# A nanobody against a DUF465 protein

The target is a small protein containing a DUF465 domain. The binding site is largely helical, with a short connecting loop, and offers an acidic patch beside a stretch of alanines, methionines and a phenylalanine.

Target sequence: MSDQEQTEIRLEFAKLKQEHADFDAAINAMIATACDPLQIQRMKKKKLILKDKLSKLEDRIIPDIIA

Starting nanobody (VHH, 117 residues): EVQLVESGGGLVQPGGSLRLSCAASGGDSSLDNSGWFRQAPGKEREFVAAILSGIDFTAYADSVKGRFTISADNSKNTAYLQMNSLKPEDTAVYYCAKANGRRYADWGQGTLVTVSS

This is the structural model for those sequences.
Amino acid sequence: MSDQEQTEIRLEFAKLKQEHADFDAAINAMIATACDPLQIQRMKKKKLILKDKLSKLEDRIIPDIIA
Amino acid sequence: EVQLVESGGGLVQPGGSLRLSCAASGGDSSLDNSGWFRQAPGKEREFVAAILSGIDFTAYADSVKGRFTISADNSKNTAYLQMNSLKPEDTAVYYCAKANGRRYADWGQGTLVTVSS
């Protein structure tokens, strides 16, 4: 795997990790407002899909041994 | 520190439309992951809409679904709330907020929307 591919994977991983964390902000706000529980459940399923995507990207990351 | 400034509020008749804007500057000024909230007099602040642009996701409070549309323009660091078919119950101060992990941590000062005959 090229250094350029590793850089691209690491950038995507960081972006999606932030999206996953920010997804919690939306879920927490909807819970606090007592929005439809079925909508909140659907959001939690989408968050799980994002977690699976993160896991697959993480498996392709070569640990940074230069630092 | 990111600063958020809402605009576009005003007085509108029932059935009318308004478009709110939220401009971000300073710090991490991306509004890819942002939301709109509102607070009516005598009520607690409530969630209105959220956008997570990176995964093409939007969500809405039950009371505004079908009438309001959230969007973001990343090239301008701006989020929008298009409000159609406005009702007197939509009267509130509207706040935009930026997600920062598990919560909306950065907030604007608010813009007043009054829906009245």

All structures and binding effects here are computed rather than measured, and they may be mistaken. Numbering runs sequentially along each chain instead of following an antibody scheme, and residues belong to the nanobody unless identified as the target's.

At the start, the CDR1 and CDR3 loops meet target Asp22 and its neighbors, while CDR2 covers target Phe23 and Met43. Framework residues extend the interface toward target Ala29, Thr33 and Gln39. Each variant is made from, and compared with, the baseline, which is the best design so far.

## 1. What does L52F+Y104R do?

Predicted binding is greatly reduced, and no reliable complex emerges. In the baseline, Leu52 in CDR2 rests against target Asp22 and Phe23, while Tyr104 in CDR3 covers target Ala25, Ala26 and Ala29. Phenylalanine may crowd the first site, and arginine brings a charge to the nonpolar second one. Either could be responsible.

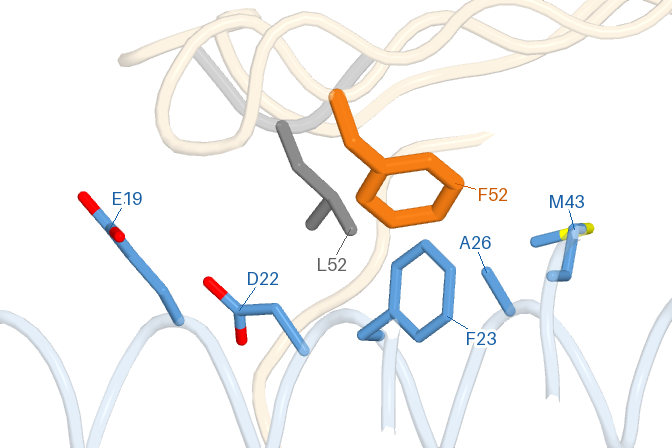
L52F is shown near target Asp22, Phe23 and Met43, with the old side chain gray, the new one orange and target residues blue. Throughout, dashed lines are the polar contacts of just the one model drawn; only those that persist from model to model count as bonds in the text.

## 2. How does S30N+S53W+T58R fare?

Predicted binding is essentially unchanged, so the starting design remains the baseline. None of the original residues, at position 30 in CDR1 or 53 and 58 in CDR2, holds a lasting contact. Asn30 makes none either, Trp53 only grazes target Glu19, and Arg58 brushes target Gln39. The added bulk seems to find little use in this variant.

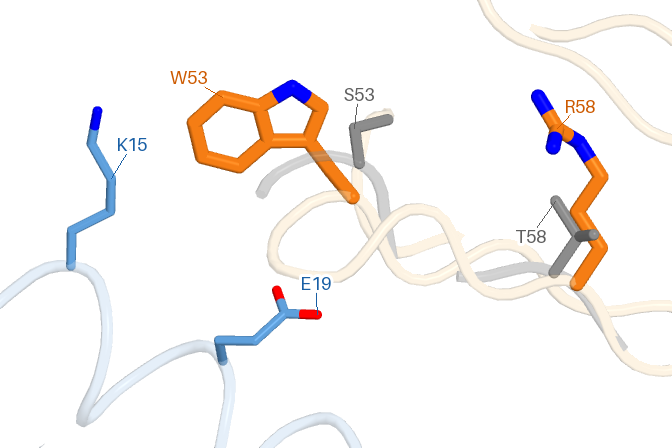
S53W and T58R are shown with target Lys15 and Glu19.

## 3. What follows from L52Y+G101L+R103H?

The modelled interface deteriorates, leaving the nanobody's placement uncertain. Tyrosine puts a large, polar-tipped ring where Leu52 meets target Phe23. In CDR3, Gly101 hydrogen-bonds through its backbone to target Asp22, and leucine might distort that approach. Arg103 only skims target Ala25, so it has less direct contact to lose.

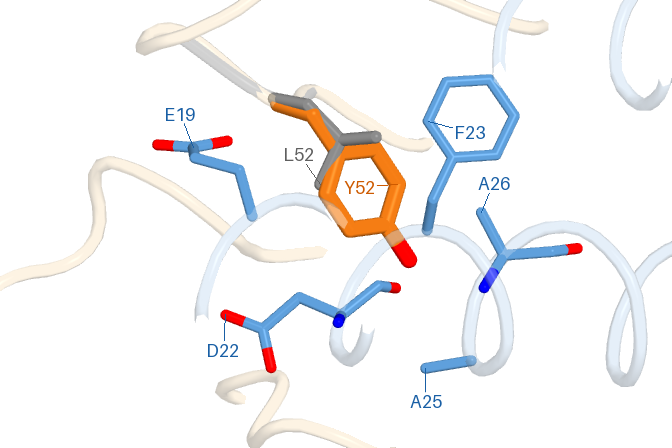
L52Y, laid onto the baseline pose, is shown near target Asp22, Phe23 and Ala26.

## 4. What happens with G101D+R102Y?

Predicted affinity falls sharply, and the calculation finds no dependable arrangement. Arg102 in CDR3 lies against target Asp24 in the baseline and makes a backbone hydrogen bond with target Asn28. This pair removes its positive charge and adds a negative one next door, plausibly a poor match for target Asp22 and Asp24.

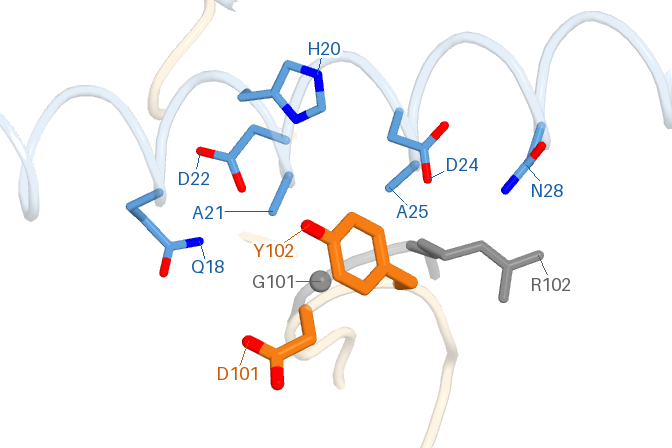
R102Y and G101D are shown with target Asp22, Asp24 and Asn28.

## 5. How does the calculation judge L52R+R102Q?

It is strongly disfavored, with no settled binding mode. Arginine at 52 might reach target Asp22, but it replaces a hydrophobic partner for target Phe23. Glutamine at 102 remains polar but lacks the charge that complements target Asp24. Their separate costs are unknown.

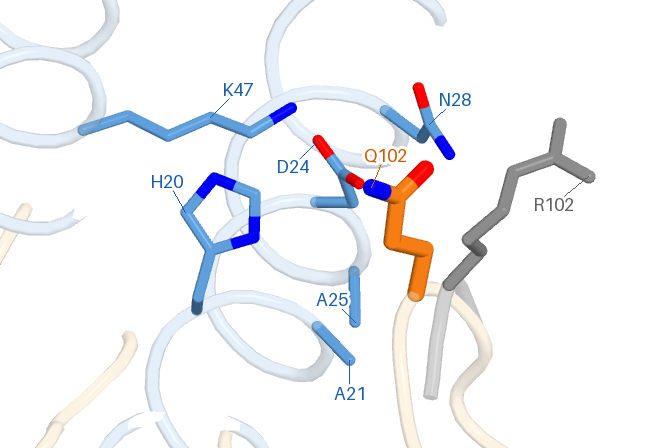
R102Q, superimposed on the baseline pose, is shown near target Asp24 and Asn28.

## 6. What is the effect of A59V+R102N+Y104I?

The modelled interface deteriorates severely, and no trustworthy structure results. Ala59 in CDR2 sits against target Met30 and Met43, where valine may be too bulky. Asparagine gives up the reach and charge of Arg102. Isoleucine keeps position 104 hydrophobic but lacks a flat ring to spread over the target's alanines.

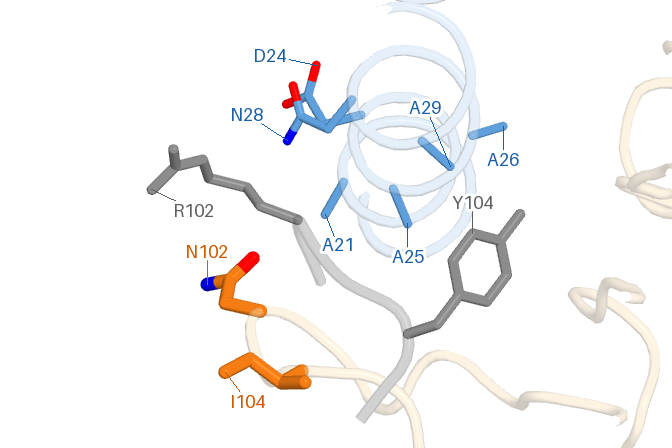
R102N and Y104I, placed on the baseline pose, are shown with target Asp24, Ala25, Ala26 and Ala29.

## 7. Where does S53W+F57P+T58R lead?

Predicted binding is improved, and this variant becomes the baseline. Where serine had no lasting contact, Trp53 hydrogen-bonds to target Glu19 and lies against it and target Phe23 and Leu50. Pro57 keeps the contacts Phe57 had with target Phe23, Met43 and Lys46, while Arg58 just grazes target Gln39. Leu52 gains target Met43, and Ile55 leaves target Phe23.

Variant 2 also carried Trp53 and Arg58, without a predicted gain. The smaller, more rigid proline may therefore make room for tryptophan or shape the loop around it, although the two variants also differ at position 30.

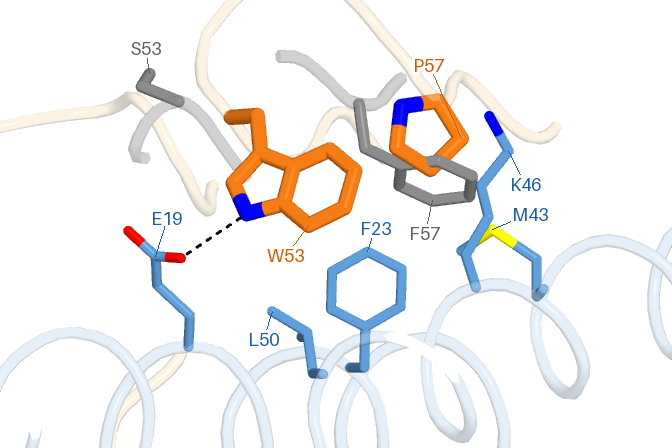
F57P and S53W are shown with target Glu19, Phe23, Met43, Lys46 and Leu50.

## 8. What does A99V+G101R+Y104H do to the interface?

It is computed to be highly unfavorable, and the complex is poorly defined. Ala99 in CDR3 and Gly101 both lie close to target Asp22, so larger residues may obstruct the approach, even when one offers a complementary charge. Histidine gives target Ala25 and Ala26 a smaller, more polar ring than Tyr104 does.

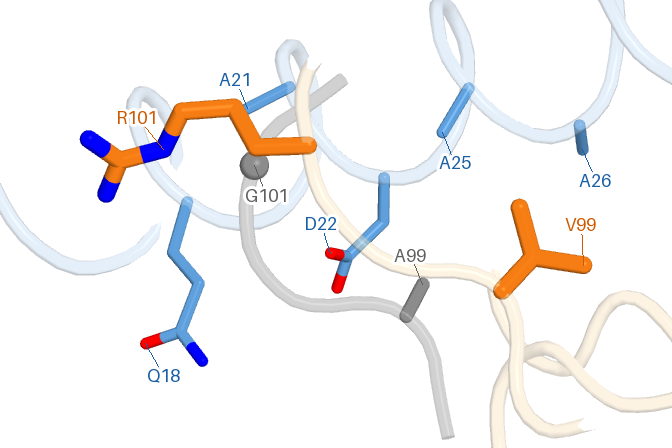
A99V and G101R are shown near target Ala21, Asp22 and Ala25.

## 9. How does N33G+G101S+R102I compare?

Predicted affinity falls steeply, with no credible placement. Glycine removes the side chain of Asn33 in CDR1, which touches and hydrogen-bonds to target Asp22. Isoleucine cannot form the salt bridge that Arg102 now makes with target Asp24, and serine may restrict the backbone at 101. All three changes could disturb recognition of the acidic patch.

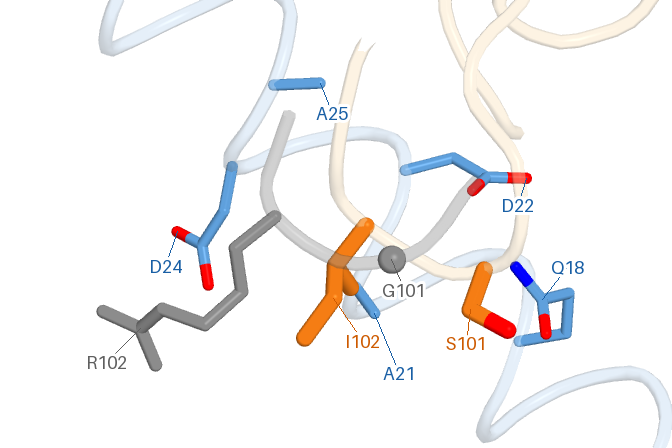
R102I and G101S, overlaid on the baseline pose, are shown with target Asp22 and Asp24.

## 10. What comes of S30N+I55V?

Predicted binding is about the same, and neither substitution is kept. Positions 30 and 55, the latter in CDR2, have no persistent target contact before or after, which may explain why these modest changes are tolerated. Framework Lys65 picks up a contact with target Gln39 without evident benefit.

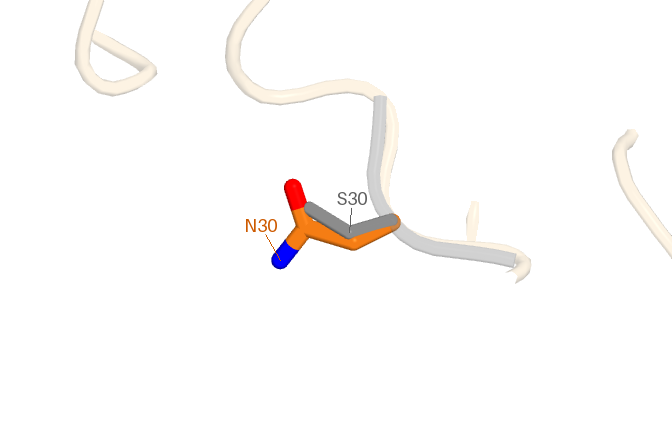
S30N is shown, with no target residue near enough to draw.

## 11. What does R58S+N100S change?

Predicted binding is reduced. Ser58 brushes target Gln39 as arginine did, and Ser100 in CDR3 keeps a faint contact with target Asp22 but loses the one with target Gln18.

The larger changes are indirect. Leu52 gains target Ala26, while Trp53 moves its hydrogen bond from target Glu19 to Asp22 and parts from target Phe23 and Leu50. That loss of hydrophobic contact may account for the decline.

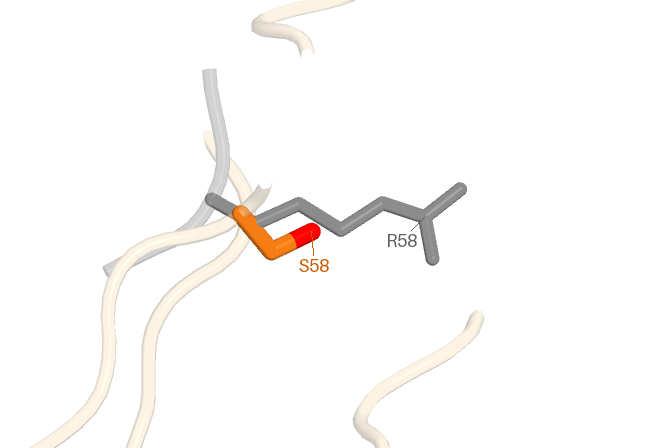
R58S is shown, with no target residue in drawing range.

## 12. What is the outcome of D32S+L52N+P57F?

This combination is heavily disfavored by the calculation, which cannot place it reliably. Asparagine puts a polar amide where Leu52 meets target Asp22, Phe23 and Met43. Restoring Phe57 may also crowd Trp53. Asp32 in CDR1 has no stable target contact, so the contacts say little about its replacement.

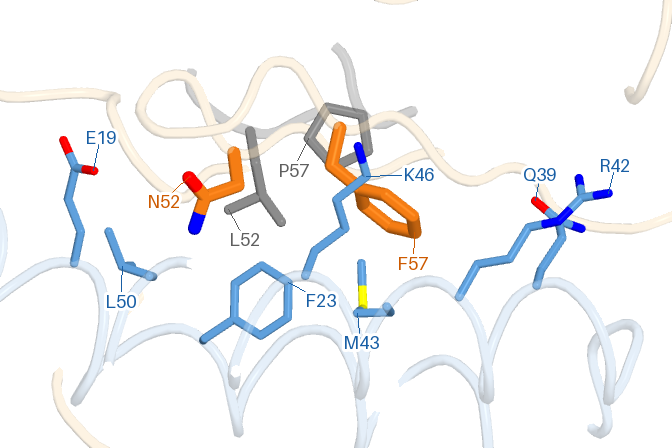
P57F and L52N are shown near target Phe23, Met43 and Lys46.

## 13. How does CDR2 respond to L52P+P57L+R58P?

The modelled interface deteriorates. Pro52 keeps target Phe23 and Met43 and trades target Asp22 for Ala26. Leu57 retains target Met43 but loses Phe23 and Lys46, and Pro58 only skims target Gln39 and Met43. Trp53 again turns from target Glu19, Phe23 and Leu50 toward Asp22. Relocating the loop's proline constraints seems to leave the target's phenylalanine less well covered.

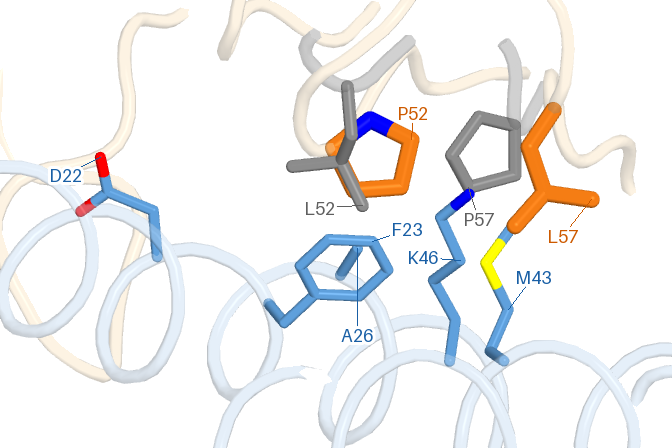
L52P and P57L are shown with target Phe23, Ala26, Met43 and Lys46.

## 14. What results from W53R+N100Y?

Predicted affinity falls. Arg53 touches target Glu19 and forms a salt bridge with target Asp22, but gives up tryptophan's contacts with target Phe23 and Leu50. Tyr100 loses the slight contacts of asparagine.

Elsewhere, Asp56 gains a salt bridge with target Lys46, and Ala59 replaces Leu52 against target Met43. Pro57 leaves target Phe23, and Asn33 loses its hydrogen bond to target Asp22. The new charge pairs apparently do not make up for these losses.

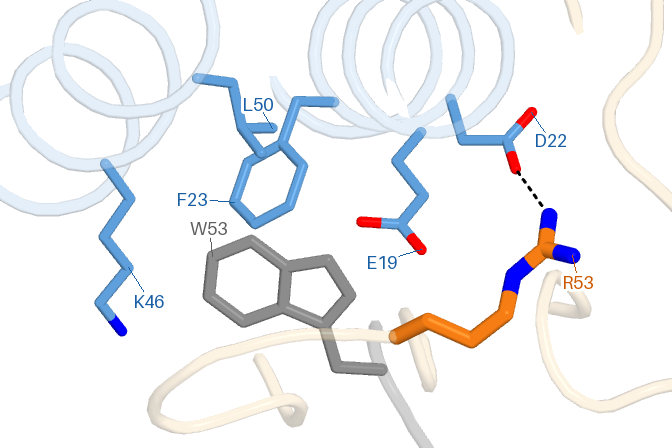
W53R is shown with target Glu19, Asp22, Phe23 and Leu50.

## 15. What effect does S30N+D32N have?

Predicted affinity rises, and both substitutions enter the baseline. Neither CDR1 position holds a target contact before or after, so direct contacts do not explain the gain. S30N appeared in two neutral variants, hinting that D32N matters, perhaps by removing a negative charge from a loop that approaches an acidic surface. D32N is never tested alone, however.

Ile55 gains a backbone hydrogen bond with target Lys46, and Leu52 trades target Met43 for Ala26. Trp53 shifts its hydrogen bond from target Glu19 to Asp22 and releases target Leu50. Unlike in variants 11 and 13, it stays against target Phe23.

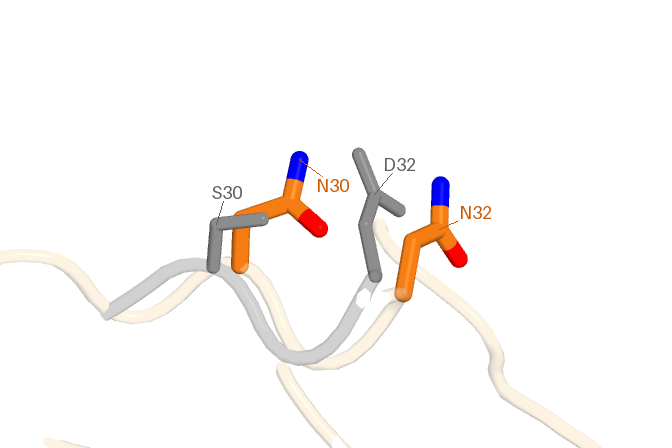
S30N and D32N are shown, with no target residue close enough to appear.

## 16. How is L52I+R58H+R102F judged?

Predicted binding is much reduced, and the binding mode becomes uncertain. Phenylalanine removes the salt bridge from Arg102 to target Asp24. Isoleucine branches closer to the backbone than Leu52 and may fit differently against target Asp22, Phe23 and Ala26. Arg58 now makes a backbone hydrogen bond with target Arg42, which histidine could in principle retain.

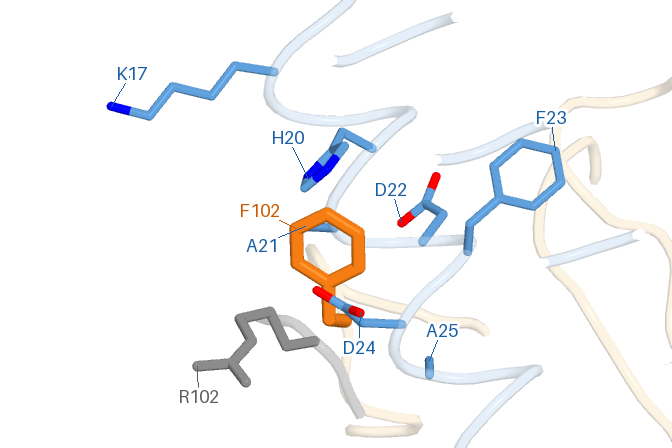
R102F, set onto the baseline pose, is shown near target Ala21 and Asp24.

## 17. What happens with A99V+Y104T?

The pair is computed to be very unfavorable, yielding no dependable complex. Valine adds bulk where Ala99 meets target Asp22, and threonine is probably too short to span target Ala25, Ala26 and Ala29 as tyrosine does. Crowding, lost coverage or both may be involved.

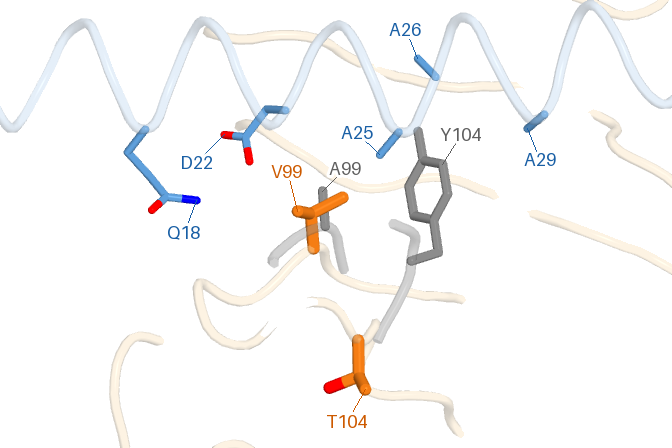
A99V and Y104T, laid onto the baseline pose, are shown with target Asp22, Ala25, Ala26 and Ala29.

## 18. How does W53T+R103G+Y104R perform?

The modelled interface deteriorates drastically, and its geometry is unresolved. The variant removes two aromatic side chains: Trp53 from target Glu19, Asp22 and Phe23, and Tyr104 from the target's alanines. Glycine at 103 sacrifices only a glancing contact with target Ala25, though it might also loosen CDR3.

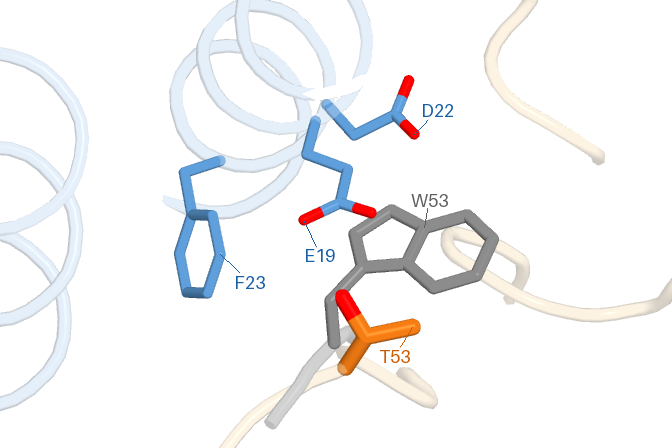
W53T, superimposed on the baseline pose, is shown with target Glu19, Asp22 and Phe23.

## 19. What does W53V+A99R bring?

Predicted affinity falls a long way, with no convincing placement. Valine has neither the reach of Trp53 toward target Phe23 nor its ring NH for bonding to target Asp22. Arginine at 99 could complement that aspartate in charge, but may not fit the space alanine occupies.

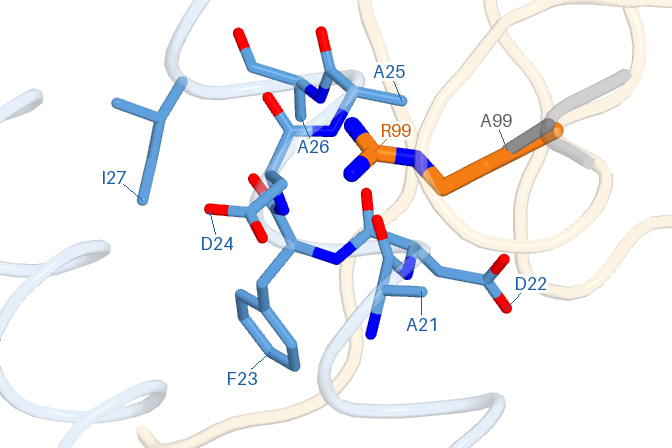
A99R, overlaid on the baseline pose, is shown near target Asp22, Ala25 and Ala26.

## Which design comes out best?

Variant 15 does, carrying S30N+D32N+S53W+F57P+T58R relative to the start. Its predicted binding is greatly improved over the starting design, and its interface is modelled with confidence.

Final sequence: EVQLVESGGGLVQPGGSLRLSCAASGGDSNLNNSGWFRQAPGKEREFVAAILWGIDPRAYADSVKGRFTISADNSKNTAYLQMNSLKPEDTAVYYCAKANGRRYADWGQGTLVTVSS

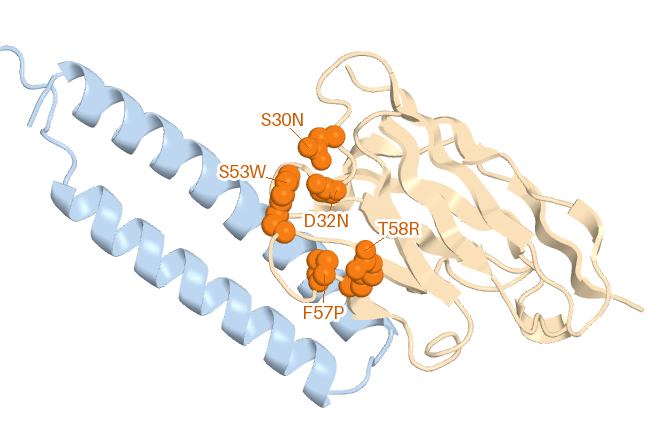
The whole final complex is shown with the target pale blue, the nanobody pale orange and the side chains that differ from the start as orange spheres.

## What does this target want from a binder?

The predictions favor hydrophobic cover for target Phe23 and the nearby alanines, with polar partners for the acidic patch. Because substitutions always come in groups, individual preferences are inferences.

In CDR2, the favored combination is leucine at 52 and tryptophan at 53 against target Phe23, with proline at 57 possibly serving a shaping role. In CDR3, it is the broad ring of Tyr104 over target Ala25, Ala26 and Ala29, and the long, positive Arg102 beside target Asp24. Around target Asp22, the calculation favors hydrogen bonds from Asn33 and Trp53, small residues at 99 and 101, and perhaps a neutral residue at 32.

Framework Phe37 and Phe47, together with Ala59, cover the region of target Ala29 and Met30. Hydrogen bonds involving backbone atoms link positions 55, 56, 58, 60 and 62 to target Asp36, Gln39, Arg42 and Lys46. Positions 30 and 55 appear to tolerate modest side-chain changes.

The predictions argue against replacing Leu52, Arg102 or Tyr104, enlarging Ala99 or Gly101, and giving up hydrophobic contact with target Phe23 in exchange for salt bridges.